# Side-chain replacements in a minibinder against a Hyphomicrobiales thioesterase

Target, a thioesterase from Hyphomicrobiales: MTLAPTLLESLPISRAIVAPEWIDGNDHMNACYYLAIIKEPAIEAHNAWDYGVDFRVRTGESNFVLESHVRHFRELKLGDPLLVSTRIVDLDDKRLHLAFEIHNEREAYLAAVAEYVTIHVRMAPPAARPFPAELRDRLERIKAAHERVPMASEARGRLRLSIHTRPGQ

Starting minibinder: MISVDRGGYRYMLVNEPDDDGVVALFVELPSGKVFGLAVPLSDFADDDDDDAETRLRRIAEKLTPELDAFLR

The two are predicted to dock like this:
């Protein structure tokens, strides 16, 4: 038995450390910097999915953030070591819904959940475009694999963003 | 939350089981890379009273040779 396909489609986990520039005058993490925490994790995950910098250089296509949301559960302090998961929650023909769980590694708690809705674009000239078929298929497989991994209990059923809108719903 | 080291890997239970008894397991490789996997925690009990740490040790015992084989 080989784990290679499972590991490649496993939940990406990135490391971070709460930086001094993220701390306010109350010695706690400033809420506006929670999106800064997920910047590198988002990059790392997109690179792992072949939807990052190499993809953009090769195709001239990438993505832009349309919506973001952060739900805060527990405070973070300077120097806290973090584990950040990146999950594909959903997608359609051109949009991707991501969730990021931000865990304090030392104290073993969920600090926050961040979300993005992004849209696939051609960069020059800028225009929204459907995912190329191979990318769409790859992202669908990754989403299906991520669905098997439970979210943190505090976040289950509580994500706020959505890419699906139904008339009359 | 709780962790076990085995064979150069670190296994971390991150959340409570879902309704199907499945947990998210974070696994740190010797390289320092970390991945999240789904594990049916309920399948790793000899006794319904086995605590999460005991089950995690069994998970580590099972997964370590599989990871070794994959990475070799």
């Amino acid at each position: 038995m080989t784990l290679a396909p499972t590991l490649l489609e496993s939940l990406p986990i990135s490391r971070a450390i709460v930086a001094p520039e993220w701390i306010d005058g109350n010695d706690h993490m400033n809420a506006c910097y929670y999106l800064a925490i997920i910047k590198e994790p988002a990059i790392e995950a997109h690179n792992a999915w072949d939807y990052g910098v190499d993809f953009r250089v090769r195709t001239g296509e990438s993505n832009f953030v349309l919506e973001s949301h952060v739900r805060h559960f527990r405070e973070l302090k300077l120097g806290d070591p973090l584990l950040v998961s990146t999950r594909i929650v959903d997608l359609d023909d051109k949009r991707l819904h991501l969730a990021f769980e931000i865990h304090n590694e030392r104290e073993a708690y969920l600090a926050a959940v961040a979300e993005y809705v992004t849209i696939h674009v051609r960069m020059a000239p800028p225009a929204a475009r459907p995912f190329p078929a191979e990318l769409r298929d790859r992202l669908e497989r990754i989403k299906a694999a991520h669905e098997r991994v439970p979210m943190a209990s505090e976040a289950r059923g509580r994500l706020r963003l959505s890419i699906h809108t139904r008339p009359g719903q | 939350m709780i962790s076990v080291d085995r064979g150069g890997y670190r296994y971390m239970l991150v959340n409570e089981p879902d309704d199907d008894g499945v947990v998210a397991l974070f696994v740190e490789l010797p390289s320092g890379k970390v991945f999240g996997l789904a594990v049916p925690l309920s399948d790793f009990a000899d006794d319904d009273d086995d605590d999460a740490e005991t089950r995690l040790r069994r998970i580590a015992e099972k997964l370590t040779p599989e990871l070794d084989a994959f990475l070799r």

All structures and binding outcomes described here were computed, and none rests on an affinity measurement.

## Step 1: Ala24→Gln

The starting design served as the template, the best design so far. Its Ala24, in strand 3, lightly touched target Val149 and Pro150. With glutamine there, predicted binding was greatly reduced. The variant could not be placed reliably on the target, possibly because a long polar side chain did not fit beside these nonpolar residues.

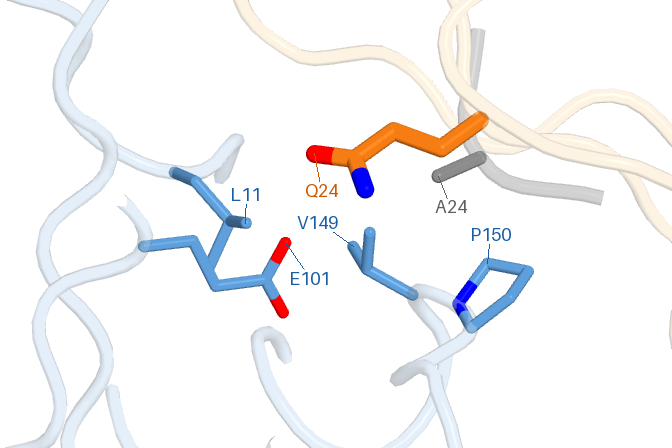
Ala24→Gln near target Val149 and Pro150, with the old side chain in gray, the new one in orange and target residues in blue. Here and below, any dashes link polar atoms that lie close in one sampled model; the text counts only contacts that most of the models share.

## Step 2: Asn15→Gly + Phe26→Asp

Binder Asn15, in a loop, hydrogen-bonded to the backbone of target Pro150 and Met151, while Phe26 in strand 3 rested against target Ile13, Leu83 and His103. The pair of replacements was predicted to be severely damaging, and no dependable complex emerged. Lost hydrogen bonds or a charge on a largely nonpolar patch could each have been responsible.

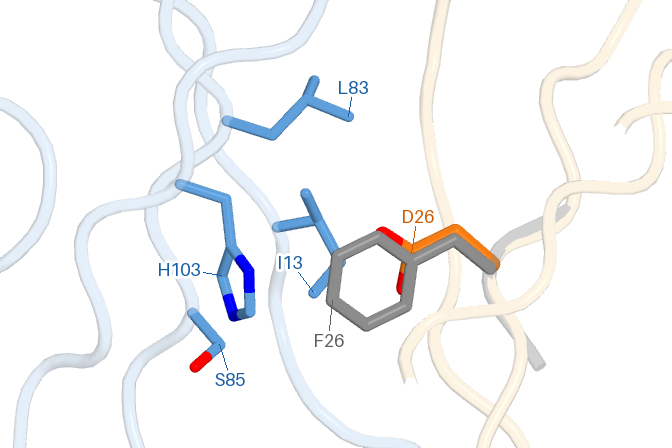
Phe26→Asp, laid onto the earlier design's pose, with target Ile13, Leu83 and His103.

## Step 3: Val34→Tyr + Phe35→Trp

In binder strand 4, Val34 contacted target Ile13, and Phe35 contacted target Leu7 and Ser10. The modelled interaction became much weaker with the two larger aromatics. The binding position was left uncertain. Crowding along the strand was a plausible cause, but neither replacement could be singled out.

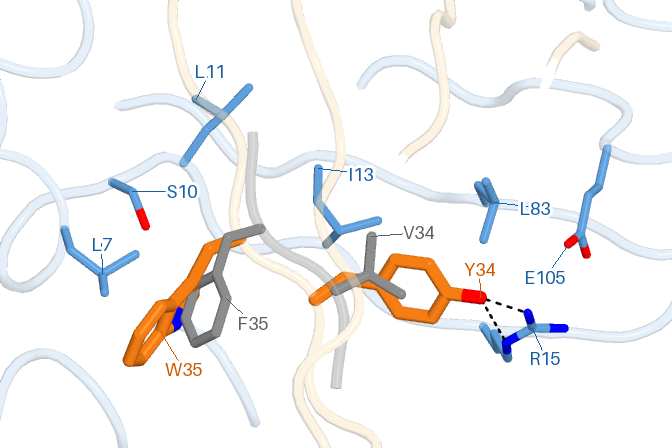
Val34→Tyr + Phe35→Trp with target Leu7, Ser10 and Ile13.

## Step 4: Asp18→Met

Asp18, in a binder loop, lay against target Pro150. Methionine sharply reduced predicted binding and left no trustworthy arrangement of the two chains. The single contact did not explain so large an effect, although the short, charged aspartate may have helped to shape its loop.

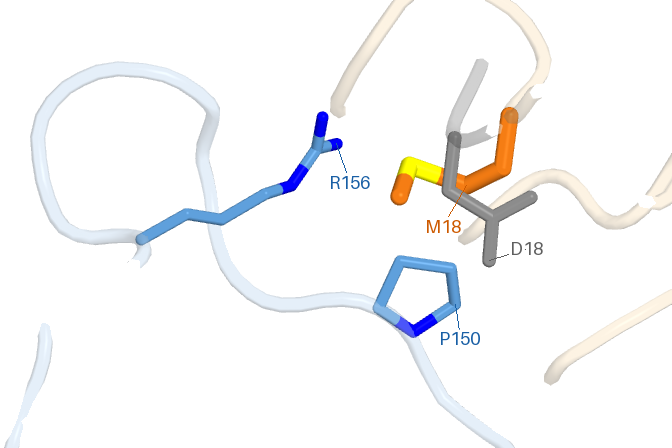
Asp18→Met with target Pro150 and Arg156.

## Step 5: Gly36→Trp

Gly36, in binder strand 4, formed a backbone-to-backbone hydrogen bond with target Leu11. Tryptophan was predicted to be highly damaging. The variant found no well-defined position on the target. Backbone pairing requires close approach, which the large indole ring probably obstructed.

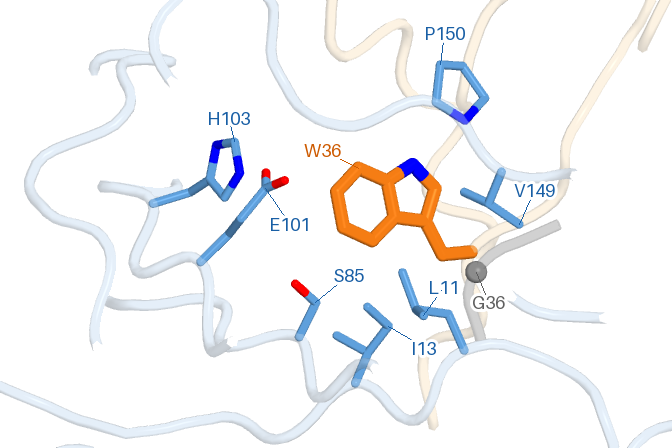
Gly36→Trp with target Leu11, Ile13, Val149 and Pro150.

## Step 6: Phe26→Ser

This step changed only binder Phe26, whose ring covered target Ile13, Leu83 and His103. Predicted binding fell steeply, and the complex could not be modelled with confidence. Serine added no charge, so the result suggested that losing the large hydrophobic ring was harmful in itself, as it may also have been in step 2.

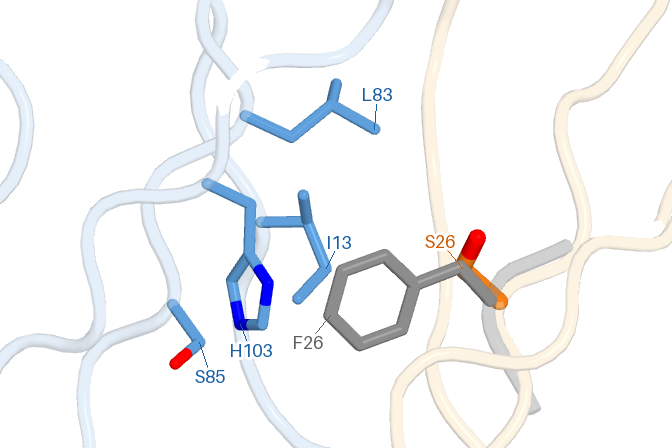
Phe26→Ser, laid onto the earlier design's pose, with target Ile13, Leu83 and His103.

## Step 7: Ala38→Asp

Ala38, in binder strand 4, sat against target Arg148 and Val149. With aspartate, the modelled interaction was far weaker. No reliable binding mode remained, despite the opposite charge of the nearby arginine. The cost of shielding a carboxylate from water beside Val149 may have outweighed any attraction.

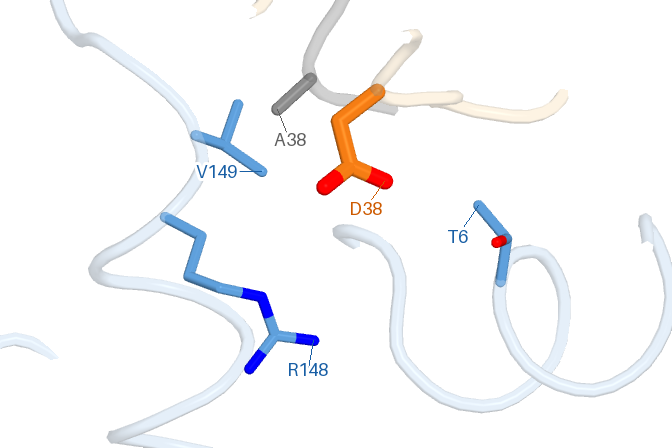
Ala38→Asp with target Arg148 and Val149.

## Step 8: Arg10→Tyr + Asp18→Gly

Binder Arg10, in strand 2, formed a salt bridge with target Glu105, and binder Asp18 touched target Pro150. Together, the replacements reduced predicted binding. Tyr10 only grazed target Arg15 and Glu105, and Gly18 made no persistent contact. The lost salt bridge, the lost proline contact or a more flexible loop could have contributed. The starting design remained the template.

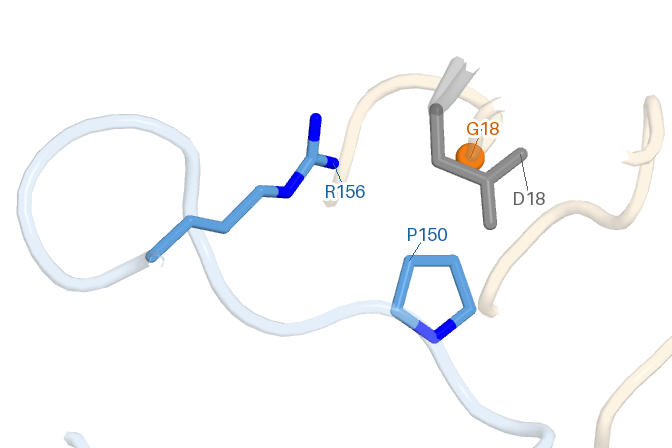
Asp18→Gly with target Pro150 and Arg156.

## Step 9: Phe35→Leu + Leu37→Met

Both positions lay in binder strand 4, where Phe35 met target Leu7 and Ser10, and Leu37 only brushed target Ser10 and Val149. Predicted binding improved, and this variant became the template.

Leu35 kept both contacts, while Met37 reached target Leu3 and Pro5. Binder Phe44 and Lys62 also gained contact with Leu3, and binder Glu66 with target Thr2. Binder Leu67 lost Leu3, and Phe70 lost target Ala4. The target's N-terminal segment appeared to settle differently, perhaps more snugly against the flexible, nonpolar methionine, but neither replacement was tested alone.

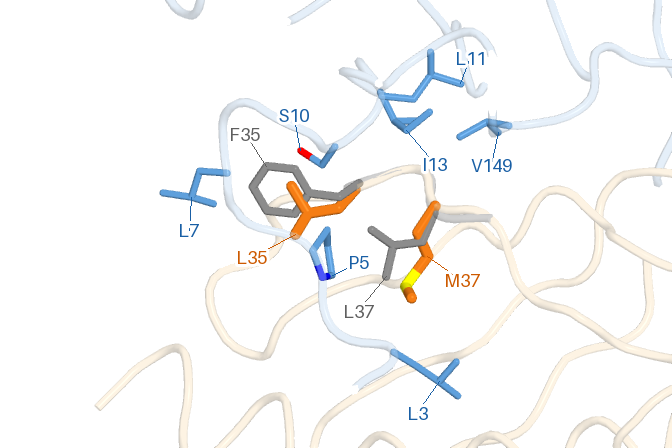
Phe35→Leu + Leu37→Met with target Leu3, Pro5, Leu7 and Ser10.

## Step 10: Phe44→Tyr

In the new template, the binder loop residue Phe44 contacted target Leu3. Adding a hydroxyl to its ring was predicted to be strongly damaging. Tyr44 made only marginal contact with target Met1. Binder Lys62 lost Leu3, and Glu66 lost both its Thr2 contact and its hydrogen bond to the Leu3 backbone, although Phe70 regained Ala4. The polar group probably disturbed the nonpolar seat for Leu3.

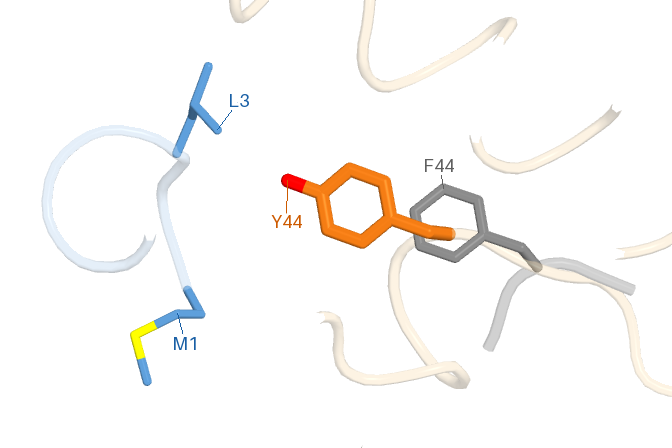
Phe44→Tyr with target Met1 and Leu3.

## Step 11: Glu66→Ala

Glu66, in binder helix 1, touched target Thr2 and hydrogen-bonded to the backbone of target Leu3 and Ala4. Alanine made the modelled interaction weaker. It touched Leu3 but could not form those bonds, and binder Met37 lost Pro5 while Phe44 and Lys62 lost Leu3. The carboxylate had probably held the target's N-terminus in place for its neighbours.

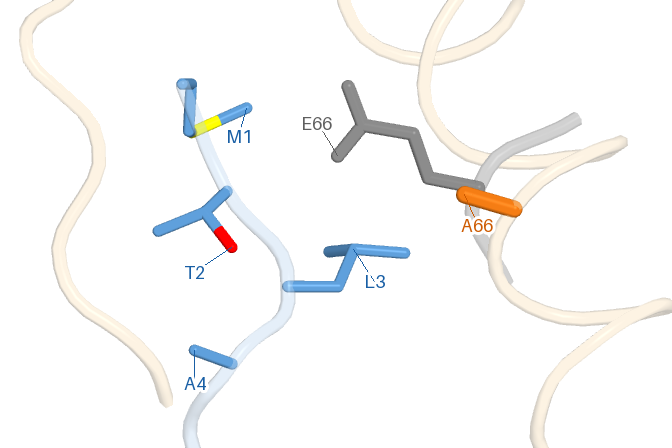
Glu66→Ala with target Thr2, Leu3 and Ala4.

## Step 12: Ala38→Pro

Binder Ala38 still adjoined target Arg148 and Val149. Proline was predicted to be tolerated, with essentially no change, and the template was kept. Pro38 made the same two contacts. Taken with the aspartate result, this suggested that the site suited compact, nonpolar residues.

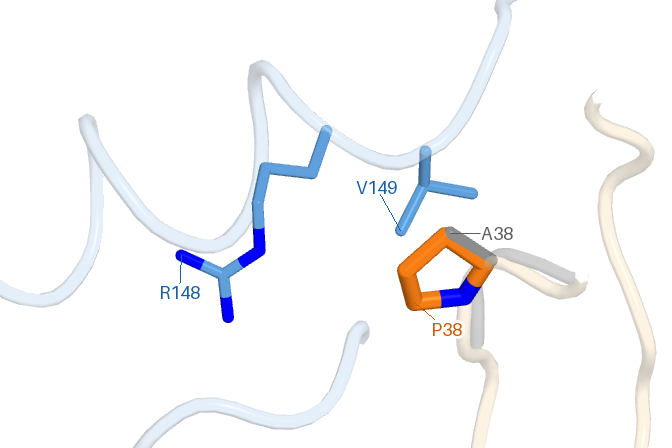
Ala38→Pro with target Arg148 and Val149.

## Step 13: Glu66→Tyr

Binder Glu66, which contacted target Thr2 and bonded to the backbone of Leu3 and Ala4, was next exchanged for an aromatic residue. Predicted binding was greatly reduced. Tyr66 had no lasting contact with the target, and the binder's Met37 and Lys62 lost Pro5 and Leu3, respectively. As with alanine, the missing hydrogen bonds were the likely cause, and the ring's bulk may have added to the loss.

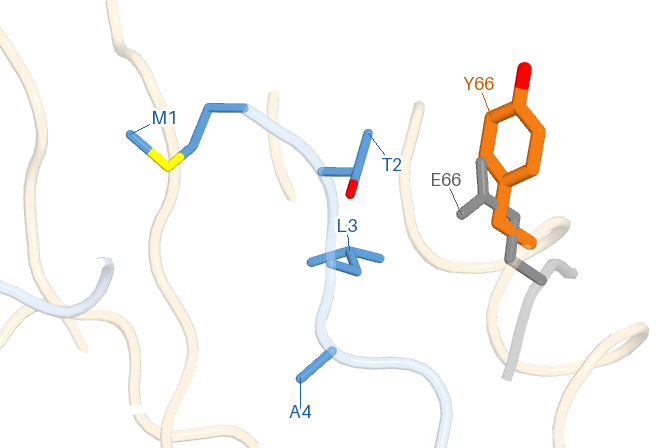
Glu66→Tyr with target Thr2, Leu3 and Ala4.

## Step 14: Val34→Leu

Val34, in binder strand 4, touched only Ile13 of the target. The modelled interaction became stronger with leucine, which was carried forward in the template. Leu34 kept Ile13 and extended to target Arg15 and Leu83, and binder Met1 also gained Leu83. The longer aliphatic side chain apparently covered this patch well enough to offset two losses: the salt bridge from binder Arg10 to target Glu105, and the contact of binder Leu35 with target Leu7.

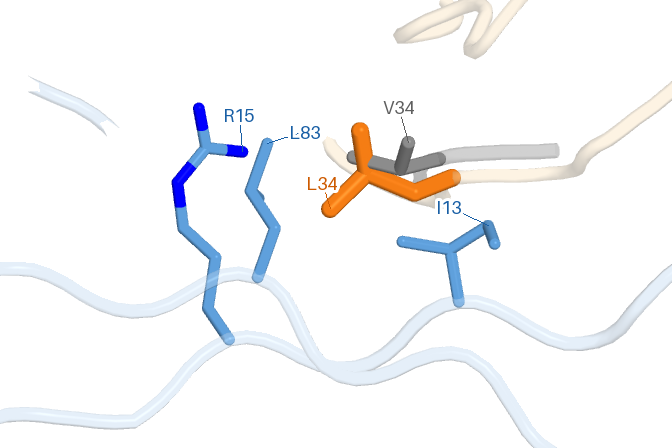
Val34→Leu with target Ile13, Arg15 and Leu83.

## Step 15: Met1→Phe

The binder's N-terminal Met1 lay against target Leu83 and Ala108. Phenylalanine left predicted binding about unchanged and was not retained. Phe1 kept Ala108 but traded Leu83 for target His103. Binder Asn15 gained a hydrogen bond to target Glu101 and touched Met151 instead of bonding to its backbone, while binder Pro17 gained a backbone hydrogen bond to target Arg156. These exchanges seemed to cancel out.

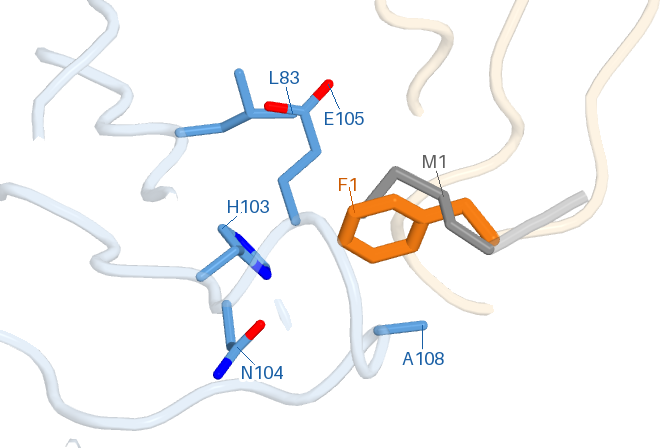
Met1→Phe with target Leu83, His103 and Ala108.

## Step 16: Phe70→Glu

Near the end of binder helix 1, Phe70 contacted target Pro5, Thr6 and Leu7. Glutamate was predicted to be advantageous and joined the template. Glu70 touched only Thr6, so the contacts did not account for the gain. A polar, helix-compatible residue may simply have suited this position better than a bulky ring.

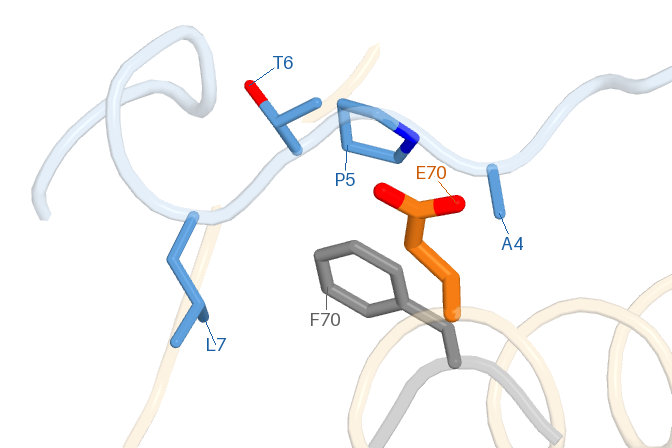
Phe70→Glu with target Pro5, Thr6 and Leu7.

## Step 17: Asp18→Ile

Binder Asp18 still rested on target Pro150. With isoleucine, the modelled interaction weakened considerably, and the replacement was discarded. Ile18 reached both Pro150 and target Arg156, but binder Glu16 lost its backbone hydrogen bond to Arg156, and binder Val14 lost target His103. Every variant lacking Asp18 had fared worse, consistent with aspartate supporting a loop shape that served the neighbouring contacts.

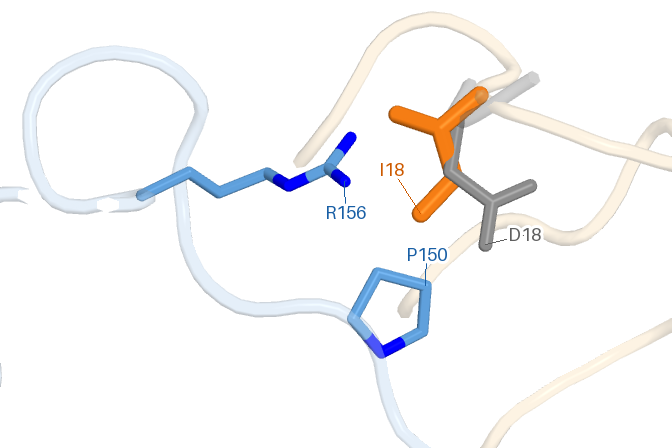
Asp18→Ile with target Pro150 and Arg156.

## Final design

The best design was the template from step 16: MISVDRGGYRYMLVNEPDDDGVVALFVELPSGKLLGMAVPLSDFADDDDDDAETRLRRIAEKLTPELDAELR

It carried Val34→Leu + Phe35→Leu + Leu37→Met + Phe70→Glu. Its predicted binding was far better than that of the starting design, and its interface was modelled with confidence.

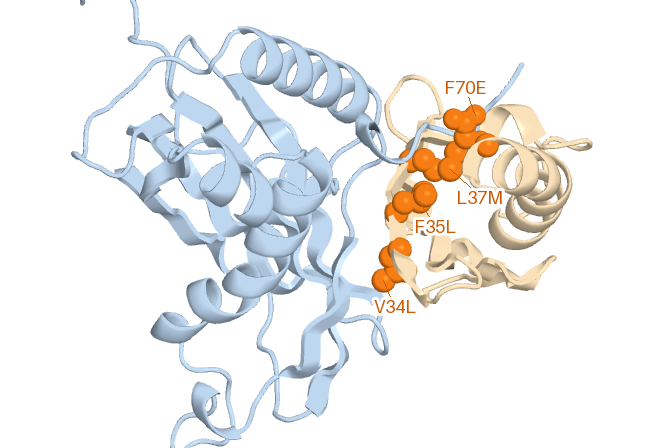
The final complex, with the target in pale blue, the binder in pale orange and side chains that differ from the start as orange spheres.

## What the predictions favored for this target

At the centre, the predictions favored close backbone pairing between binder Gly36 and target Leu11, with hydrophobic cover for the patch around target Ile13 and Leu83. Binder Phe26 and Leu34 supplied that cover, while binder Glu28 formed a salt bridge with target Arg15. Small polar residues at binder position 26, tryptophan at 36 and the enlarged aromatic pair at 34 and 35 were disfavored.

The target's N-terminus was best served by nonpolar side chains around Leu3, including binder Met37 (introduced with Leu35) and Phe44, and by Glu66 as a hydrogen-bond acceptor for its backbone. Tyrosine at binder position 44 or 66 and alanine at 66 were disfavored, whereas glutamate was preferred to phenylalanine at 70.

Near target Arg148 to Pro150, the predictions favored compact nonpolar binder residues: alanine over glutamine at 24, and alanine or proline over aspartate at 38. The binder loop that met target Pro150, Met151 and Arg156 through Asn15, Glu16 and Asp18 did best unaltered, and hydrophobic replacements for Asp18 were strongly disfavored, even when one reached more of the target.